Side-chain substitutions in a minibinder against a Hyphomicrobiales regulatory protein

The target is a regulatory protein from Hyphomicrobiales, or possibly one domain of it.

Target sequence: MPRPKVGERRNTPSLRPVAAPRSSNSRAAMFRDVVMLLYATTGRLQRLKRLVASTMNLNSTEYSIVAALYRLDPKAGVRVRDIANYLHMAPENVTTTVGGLVKSKWVVKAFDPNDARAVTVTLHRSARQRIDRLTEELADINDVWFRDMTPAEILQFSKYLERMLDGFDAAYQKASDKFQSPLNRGRDVL

Starting binder sequence: SVRSARRLARRVVRLFFFFGSDERALSFLEAGMEEAAREGPEALRAFRRAFLSLFERRFSRRLRRPEGDDPLYRRVMRRLYRA

Predicted starting complex, target first:
Amino acid sequence: MPRPKVGERRNTPSLRPVAAPRSSNSRAAMFRDVVMLLYATTGRLQRLKRLVASTMNLNSTEYSIVAALYRLDPKAGVRVRDIANYLHMAPENVTTTVGGLVKSKWVVKAFDPNDARAVTVTLHRSARQRIDRLTEELADINDVWFRDMTPAEILQFSKYLERMLDGFDAAYQKASDKFQSPLNRGRDVL
Amino acid sequence: SVRSARRLARRVVRLFFFFGSDERALSFLEAGMEEAAREGPEALRAFRRAFLSLFERRFSRRLRRPEGDDPLYRRVMRRLYRA
């Protein structure tokens, strides 16, 4: 459900728990509503992320990598592949962005002690201190944003989000099969 | 299961540090312990170990004083080891 309209609060029974959908039209409408709410929520989250990143002179991608390293907090560093997998980004994009972050002293590169062919990445010490302070400030903001949800609801919401992430590759493959034309590739039977 | 309890512990630690309110953070710990307990005593023990390990790693990086002196740390320990 999108954010409430400006200056208006809906107290109608239609905003209370609705009986389970009983028709395909009702189910389709509810599905479209969920997708639109997800768009609106992730758009707001990205807007907040850009604000936070700009206060640190980072673009959104740079901030995402720095935040990922902080959250993963590995003692031996994190491989570029692991960062890319965590963020759902192309590895070459992560490699390029990390290069800039090294120059700006946000991160440090090293060789993986267990695989000399692999480069690992960690936060620069000064970067970690800045992110520690930011995390405390963001925690207060998160308290405001989630004020109307209980801990149990938020925990369950986290599980739903993980299920959606786990299902994405299969859904994307089905979409690719349906909307990308394998027949136009000459169908290797030629 | 032990594997699902460890996954739950990771979620709960992440949410614990996502919010600024100590009461809210402790409520996440309580909710996680209740869920693990519903799966049985083995799952609860696995949850406690995993949560403590992850929690201390993140919490100790922010401390310069003995771990037992921090009021939040003590509240977490009381929650983890009460029935």
């Amino acid at each position: 459900m999108p954010r409430p309209k400006v200056g208006e609060r809906r107290n109608t029974p239609s905003l209370r728990p609705v009986a389970a959908p009983r028709s395909s039209n009702s189910r389709a409408a509810m599905f479209r509503d969920v997708v639109m709410l997800l768009y609106a929520t992730t758009g707001r989250l990205q807007r907040l992320k850009r604000l936070v990143a700009s206060t640190m002179n980072l673009n959104s991608t740079e901030y995402s990598i720095v935040a990922a390293l902080y959250r993963l907090d590995p003692k031996a560093g994190v491989r570029v592949r692991d960062i890319a997998n965590y963020l759902h980004m192309a590895p070459e994009n992560v490699t390029t962005t990390v290069g800039g972050l090294v120059k700006s002293k946000w991160v440090v590169k090293a060789f993986d002690p267990n695989d000399a062919r692999a480069v690992t990445v960690t936060l620069h010490r000064s970067a970690r201190q800045r992110i520690d302070r930011l995390t405390e400030e963001l925690a207060d903001i998160n308290d405001v944003w989630f004020r109307d949800m209980t801990p149990a609801e938020i925990l369950q919401f986290s599980k739903y989000l993980e299920r959606m992430l786990d299902g994405f590759d299969a859904a994307y493959q089905k979409a690719s099969d349906k909307f990308q034309s394998p027949l136009n590739r000459g169908r290797d039977v030629l | 299961s032990v594997r699902s309890a460890r996954r739950l512990a990771r979620r709960v630690v992440r949410l614990f540090f996502f919010f600024g309110s100590d009461e809210r953070a402790l409520s996440f710990l309580e909710a996680g312990m209740e869920e693990a307990a519903r799966e049985g005593p083995e799952a609860l023990r696995a949850f406690r170990r995993a949560f403590l390990s992850l929690f201390e790693r993140r919490f100790s990086r922010r401390l310069r004083r003995p771990e037992g002196d921090d009021p939040l740390y003590r509240r977490v320990m009381r929650r983890l080891y009460r029935a």

Every structure and every effect on binding described here comes from computation, and none has been measured in an experiment.

The first mutant, R11M/S21N, is predicted to strengthen binding. In the binder's first helix, R11 lies against the target's L155 and K159 and forms a salt bridge with its E162. Methionine gives up the salt bridge but stays in contact with all of these residues and also reaches the target's S158. A flexible, uncharged side chain may suit a spot that lies beside both a leucine and a positively charged lysine. In the loop after this helix, N21 keeps the backbone hydrogen bond that S21 makes to the target's D143. The contacts point toward position 11, though the two substitutions are not tested apart. Both are carried into the working design.

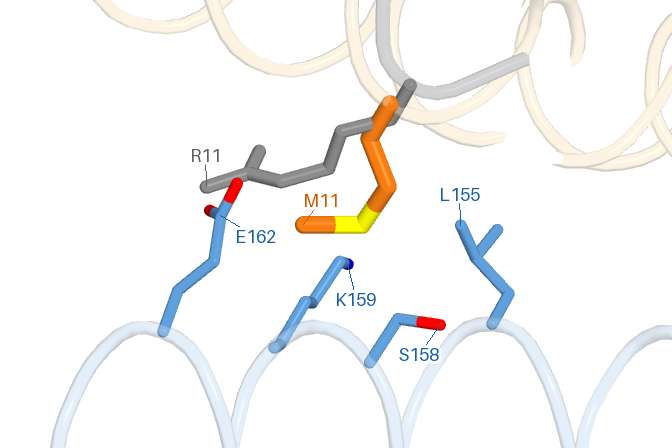
R11M is shown among target residues L155, S158, K159 and E162, with the old side chain in gray, the new one in orange and the target's residues in blue. These views use one predicted model apiece and draw its polar contacts as dashes; the discussion ignores those that don't recur across predictions.

With G20Y, predicted affinity falls sharply. The binder's G20 sits in that same loop, where its backbone hydrogen bonds to the backbone of the target's A139 and to D143. Tyrosine keeps these bonds and adds contact with the target's A139 and D140, so the contacts alone do not explain the loss. Glycine can adopt backbone angles that are costly for other residues, and a bulky replacement may strain a loop held so close to the target. The working design keeps G20.

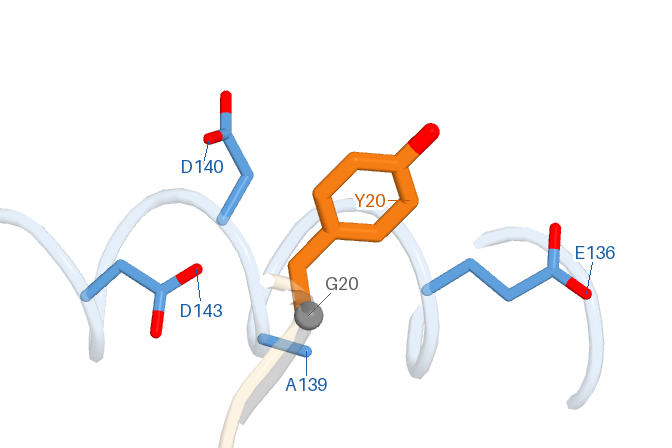
G20Y is shown beside target residues E136, A139, D140 and D143.

R7N/S27V is expected to be a much weaker binder. R7, in the binder's first helix, forms salt bridges with the target's E162 and D166, whereas the shorter, neutral asparagine makes no lasting contact. In the second helix, valine rests against the target's P151 just as serine does. Losing the positive charge that faces this acidic patch is the likelier cause, although a branched valine could also be awkward at position 27. Neither substitution is kept.

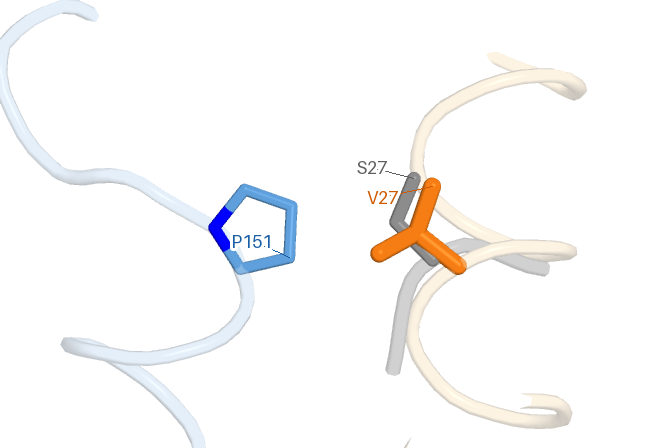
S27V is shown next to the target's P151.

L15Y/F18G comes out far behind in the prediction. Both positions lie in the binder's first helix. Tyrosine preserves the contacts of L15 with the target's I154 and L155 and adds a hydrogen bond to its S158. Glycine preserves the backbone hydrogen bond from position 18 to the target's N142, but removes the ring that lies against N142 and F146. Some contacts appear elsewhere, while the binder's M11 loses touch with the target's K159 and E162, and its F19 with I154. The missing ring plausibly costs more than a new hydrogen bond can repay, but the larger tyrosine may also disturb its neighbors. The working design is unchanged.

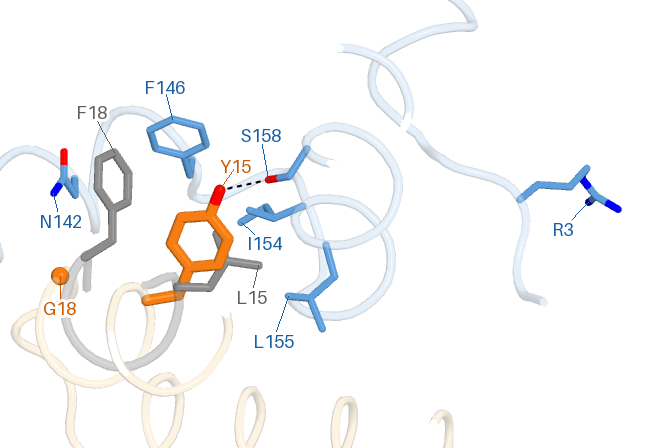
L15Y and F18G are shown with target residues R3, N142, F146, I154, L155 and S158.

The mutant M11R/R75E is predicted to impair binding. Arginine at binder position 11 regains the salt bridge with the target's E162, but it also brings a positive charge close to the target's K159. Position 75, in the binder's fourth helix, has no stable contact with the target as either arginine or glutamate. Together with the first mutant, this suggests that methionine suits position 11 better, perhaps because repulsion offsets the salt bridge. An indirect effect of the charge reversal at position 75 cannot be excluded. M11 and R75 stay.

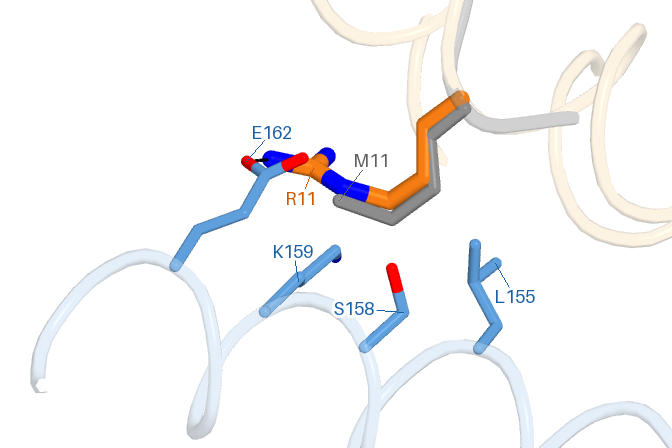
M11R is shown among target residues L155, S158, K159 and E162.

Predicted affinity rises with F28I. In the binder's second helix, F28 touches the target's P151 and I154, and the smaller isoleucine retains only P151. Meanwhile the binder's R24 gains hydrogen bonds to the backbone of the target's D143 and F146. Removing the ring may let this helix settle into a position that suits R24, which shows how a substitution can act through a neighbor. I28 joins the working design.

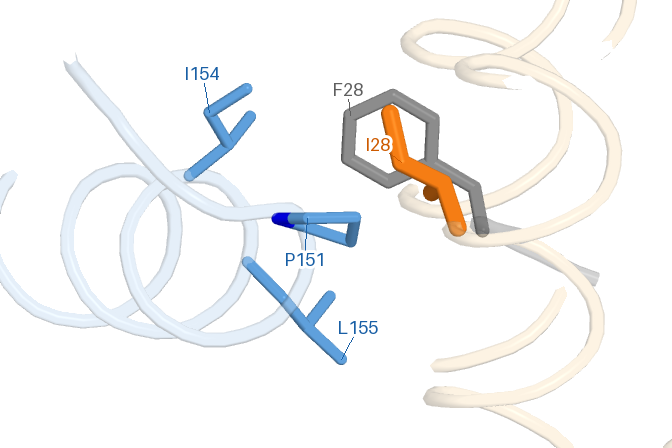
F28I is shown with target residues P151, I154 and L155.

S27G/E35D, also in the second helix, comes out ahead in the prediction. Glycine only grazes the target's P151, against which serine rests, and aspartate maintains the salt bridge of E35 with the target's K159 on a shorter side chain. Elsewhere, the binder's A31 meets the target's A152, and its R62 forms a hydrogen bond with Y70. The binder's R24 gains contact with the target's I154 while losing its bond to the F146 backbone. Smaller side chains may allow the helix to approach more closely, though neither substitution can be credited alone. Both are carried forward.

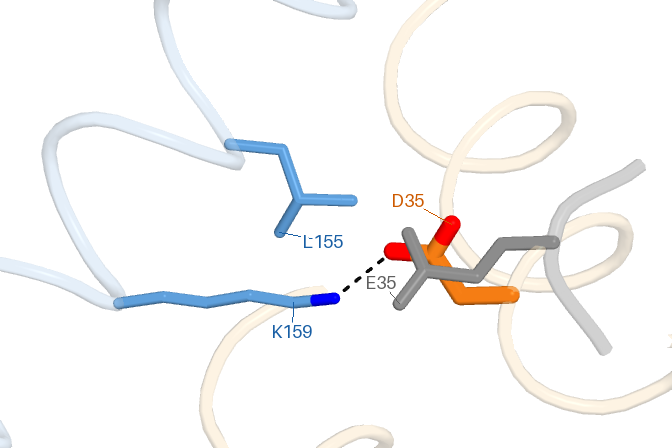
E35D is shown near target residues L155 and K159.

F18P is predicted to weaken binding greatly. The binder's F18 offers a backbone hydrogen bond to the target's N142 and a ring against N142 and F146, and proline maintains none of this. The binder shifts on the target, with M11 leaving the target's L155 and L15 leaving both I154 and L155. A few contacts form in the new position, but evidently do not compensate. Proline lacks a backbone amide hydrogen and tends to distort helices, so it probably alters the local shape as well as removing the ring. F18 is retained.

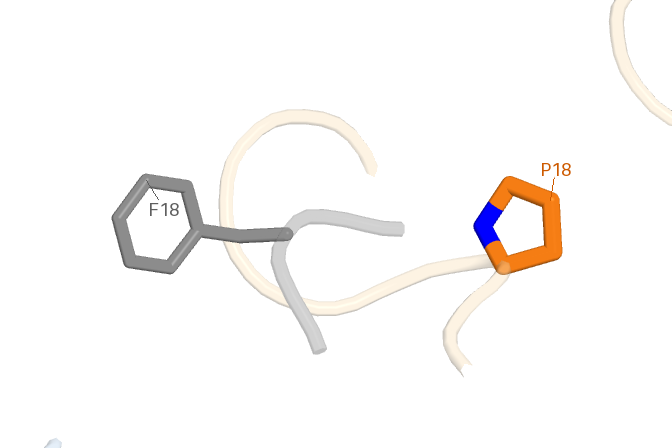
F18P is shown with the old binder laid onto the new pose, and no target residue is close enough to be drawn.

For R14D/R82A, predicted affinity is essentially unchanged. R14, in the binder's first helix, sits near the like charge of the target's R71, and aspartate turns that pairing into a salt bridge. Position 82, near the binder's C-terminus, does not engage the target before or after. The hydrogen bond between the binder's R62 and the target's Y70 disappears. A salt bridge exposed to water often yields little, which may be why the better charge match brings no evident gain. The working design stays as it is.

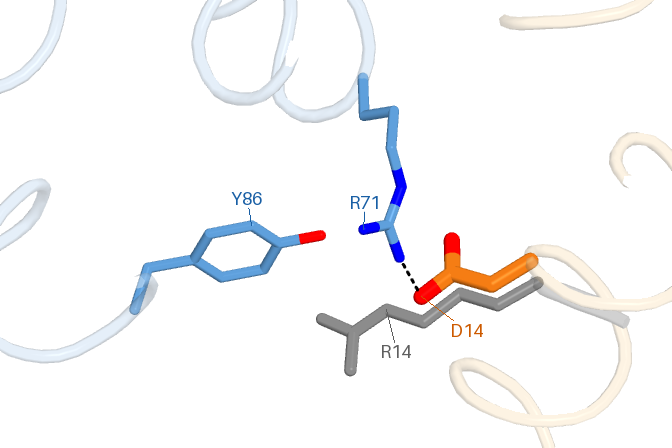
R14D is shown with target residues R71 and Y86.

R24I/E67P likewise comes out about level in the prediction. The binder's R24 lies against the target's D143 and I154 and forms a salt bridge with D143, while isoleucine merely brushes these residues and P151. Position 67 is in a binder loop that makes no lasting target contact with either residue. The bond from the binder's R62 to the target's Y70 is lost again. The contacts do not explain why these losses cost so little, but the R24 salt bridge appears dispensable in this setting. Neither substitution is adopted.

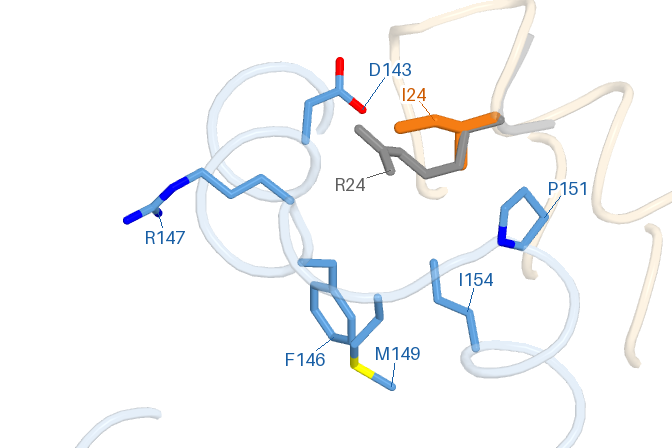
R24I is shown with target residues D143, F146, R147, M149, P151 and I154.

R14D/R49E is expected to bind about as well as the working design. This time the binder's D14 makes only slight contact with the target's R71 and forms no salt bridge. Position 49, in the binder's third helix, stays clear of the target, and R62 once more loses its hydrogen bond. Since the same aspartate pairs with R71 in one model and not in another, that pairing looks unreliable. R14 and R49 remain.

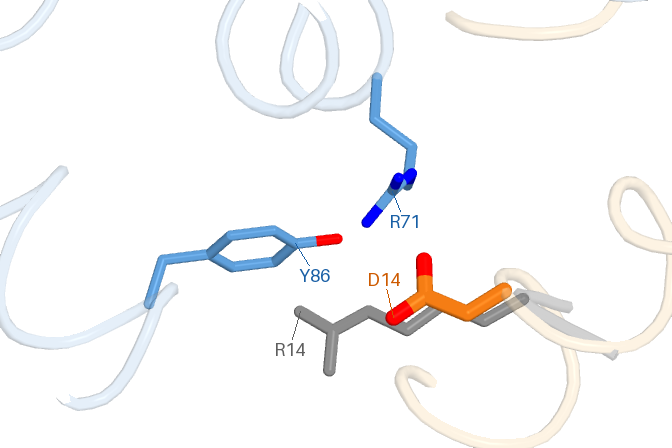
R14D is shown in this mutant beside target residues R71 and Y86.

With L15V/I28V, predicted affinity falls. The binder's L15 nestles against the target's I154 and L155, but the shorter valine loses L155 and only skims I154 and S158. At position 28, valine still reaches the target's P151. The binder's R14 gains a salt bridge with the target's E162, and its R62 lets go of Y70. Poorer filling of the hydrophobic surface at position 15 is the most plausible cause, although the second substitution may contribute. L15 and I28 are kept.

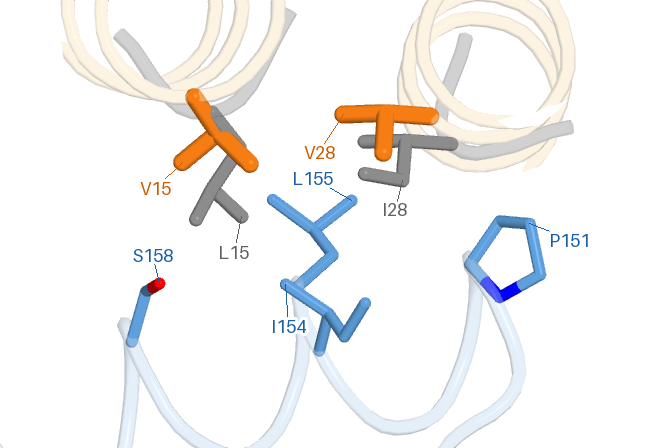
L15V and I28V are shown with target residues P151, I154, L155 and S158.

V76A makes no appreciable difference to predicted binding. This position in the binder's fourth helix has no persistent target contact as valine or alanine, so trimming it leaves the interface with little to gain or lose. The working design keeps V76.

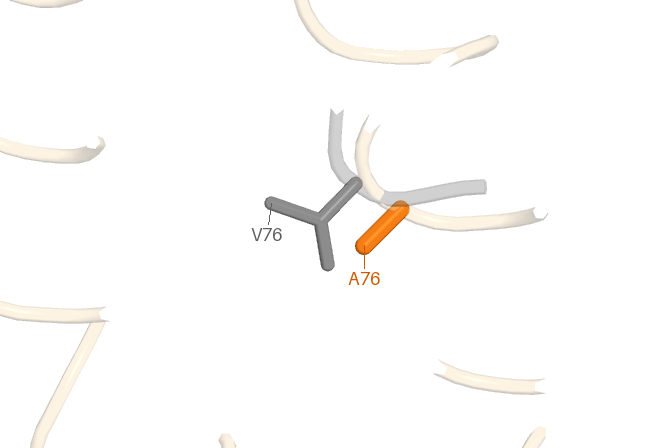
V76A is shown with no target residue close enough to be drawn.

F19L leaves predicted affinity about where it was. In the loop after the binder's first helix, F19 touches the target's N142, D143, F146 and I154, whereas leucine reaches only I154. The binder's R24 exchanges its D143 salt bridge and I154 contact for hydrogen bonds to the backbone of the target's F146 and M149. The binder's I28 also picks up I154, and R62 loses Y70. The rearrangement of neighbors may make up for the missing ring. F19 stays in place.

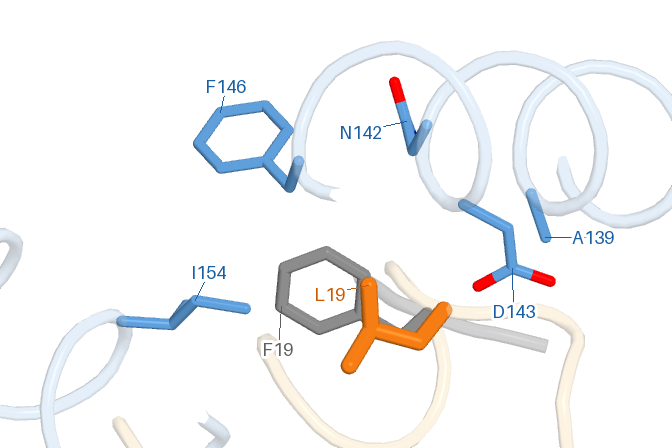
F19L is shown with target residues A139, N142, D143, F146 and I154.

F18M/G32L is predicted to impair binding severely. Methionine replaces the binder's ring against the target's N142 and F146, and leucine replaces a second-helix glycine that lightly touches the target's L155. The mutant cannot be placed on the target with any confidence, so its contacts cannot be interpreted. Loss of the ring would fit the other results at position 18, but crowding at position 32 could also be responsible. Both substitutions are discarded.

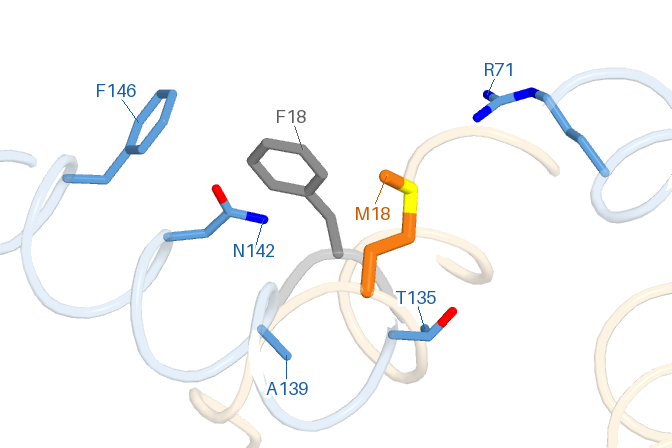
F18M is shown with the mutant laid onto the earlier design's pose, near target residues R71, T135, A139, N142 and F146.

The best design overall is the working design carrying R11M/S21N/S27G/F28I/E35D. It is expected to be a much stronger binder than the starting sequence, and its interface is modelled with confidence.

Final binder sequence: SVRSARRLARMVVRLFFFFGNDERALGILEAGMEDAAREGPEALRAFRRAFLSLFERRFSRRLRRPEGDDPLYRRVMRRLYRA

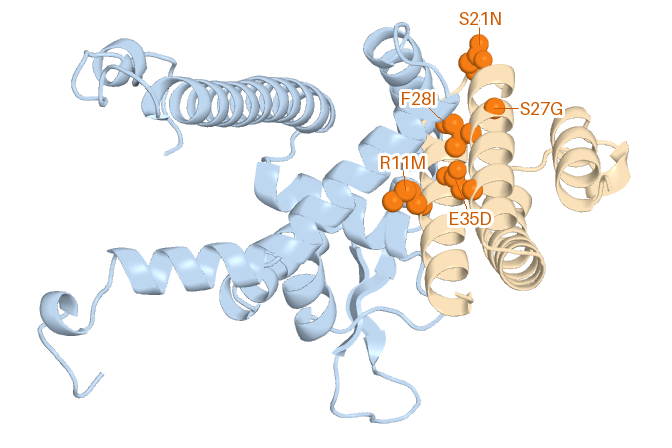
The whole final complex is shown with the target in pale blue, the binder in pale orange and the side chains that differ from the start as orange spheres.

Against this target, the predictions favor a hydrophobic face on the binder's first helix. That means phenylalanine at position 18 against the target's N142 and F146, leucine at 15 against I154 and L155, and methionine rather than arginine at 11 beside L155 and K159. They favor glycine at binder position 20, where the loop backbone bonds to the target's A139 and D143. Along the second helix they favor modest side chains, with glycine at 27 and isoleucine at 28 near the target's P151. The favored charges are arginine at binder position 7, facing the target's E162 and D166, and an acidic residue at 35, facing K159. Several of these preferences rest on paired substitutions and are correspondingly less certain.

The changes to avoid, according to the predictions, are replacing the ring at binder position 18, especially with proline, adding bulk at 20, and probably shortening the side chain at 15 or removing the charge at 7. Positions 14, 19 and 24 tolerate the replacements tried, and changes away from the interface show no predicted benefit. An added contact or salt bridge is not enough in itself, and the modelled gains come with smaller or uncharged side chains that appear to fit the target's surface more comfortably.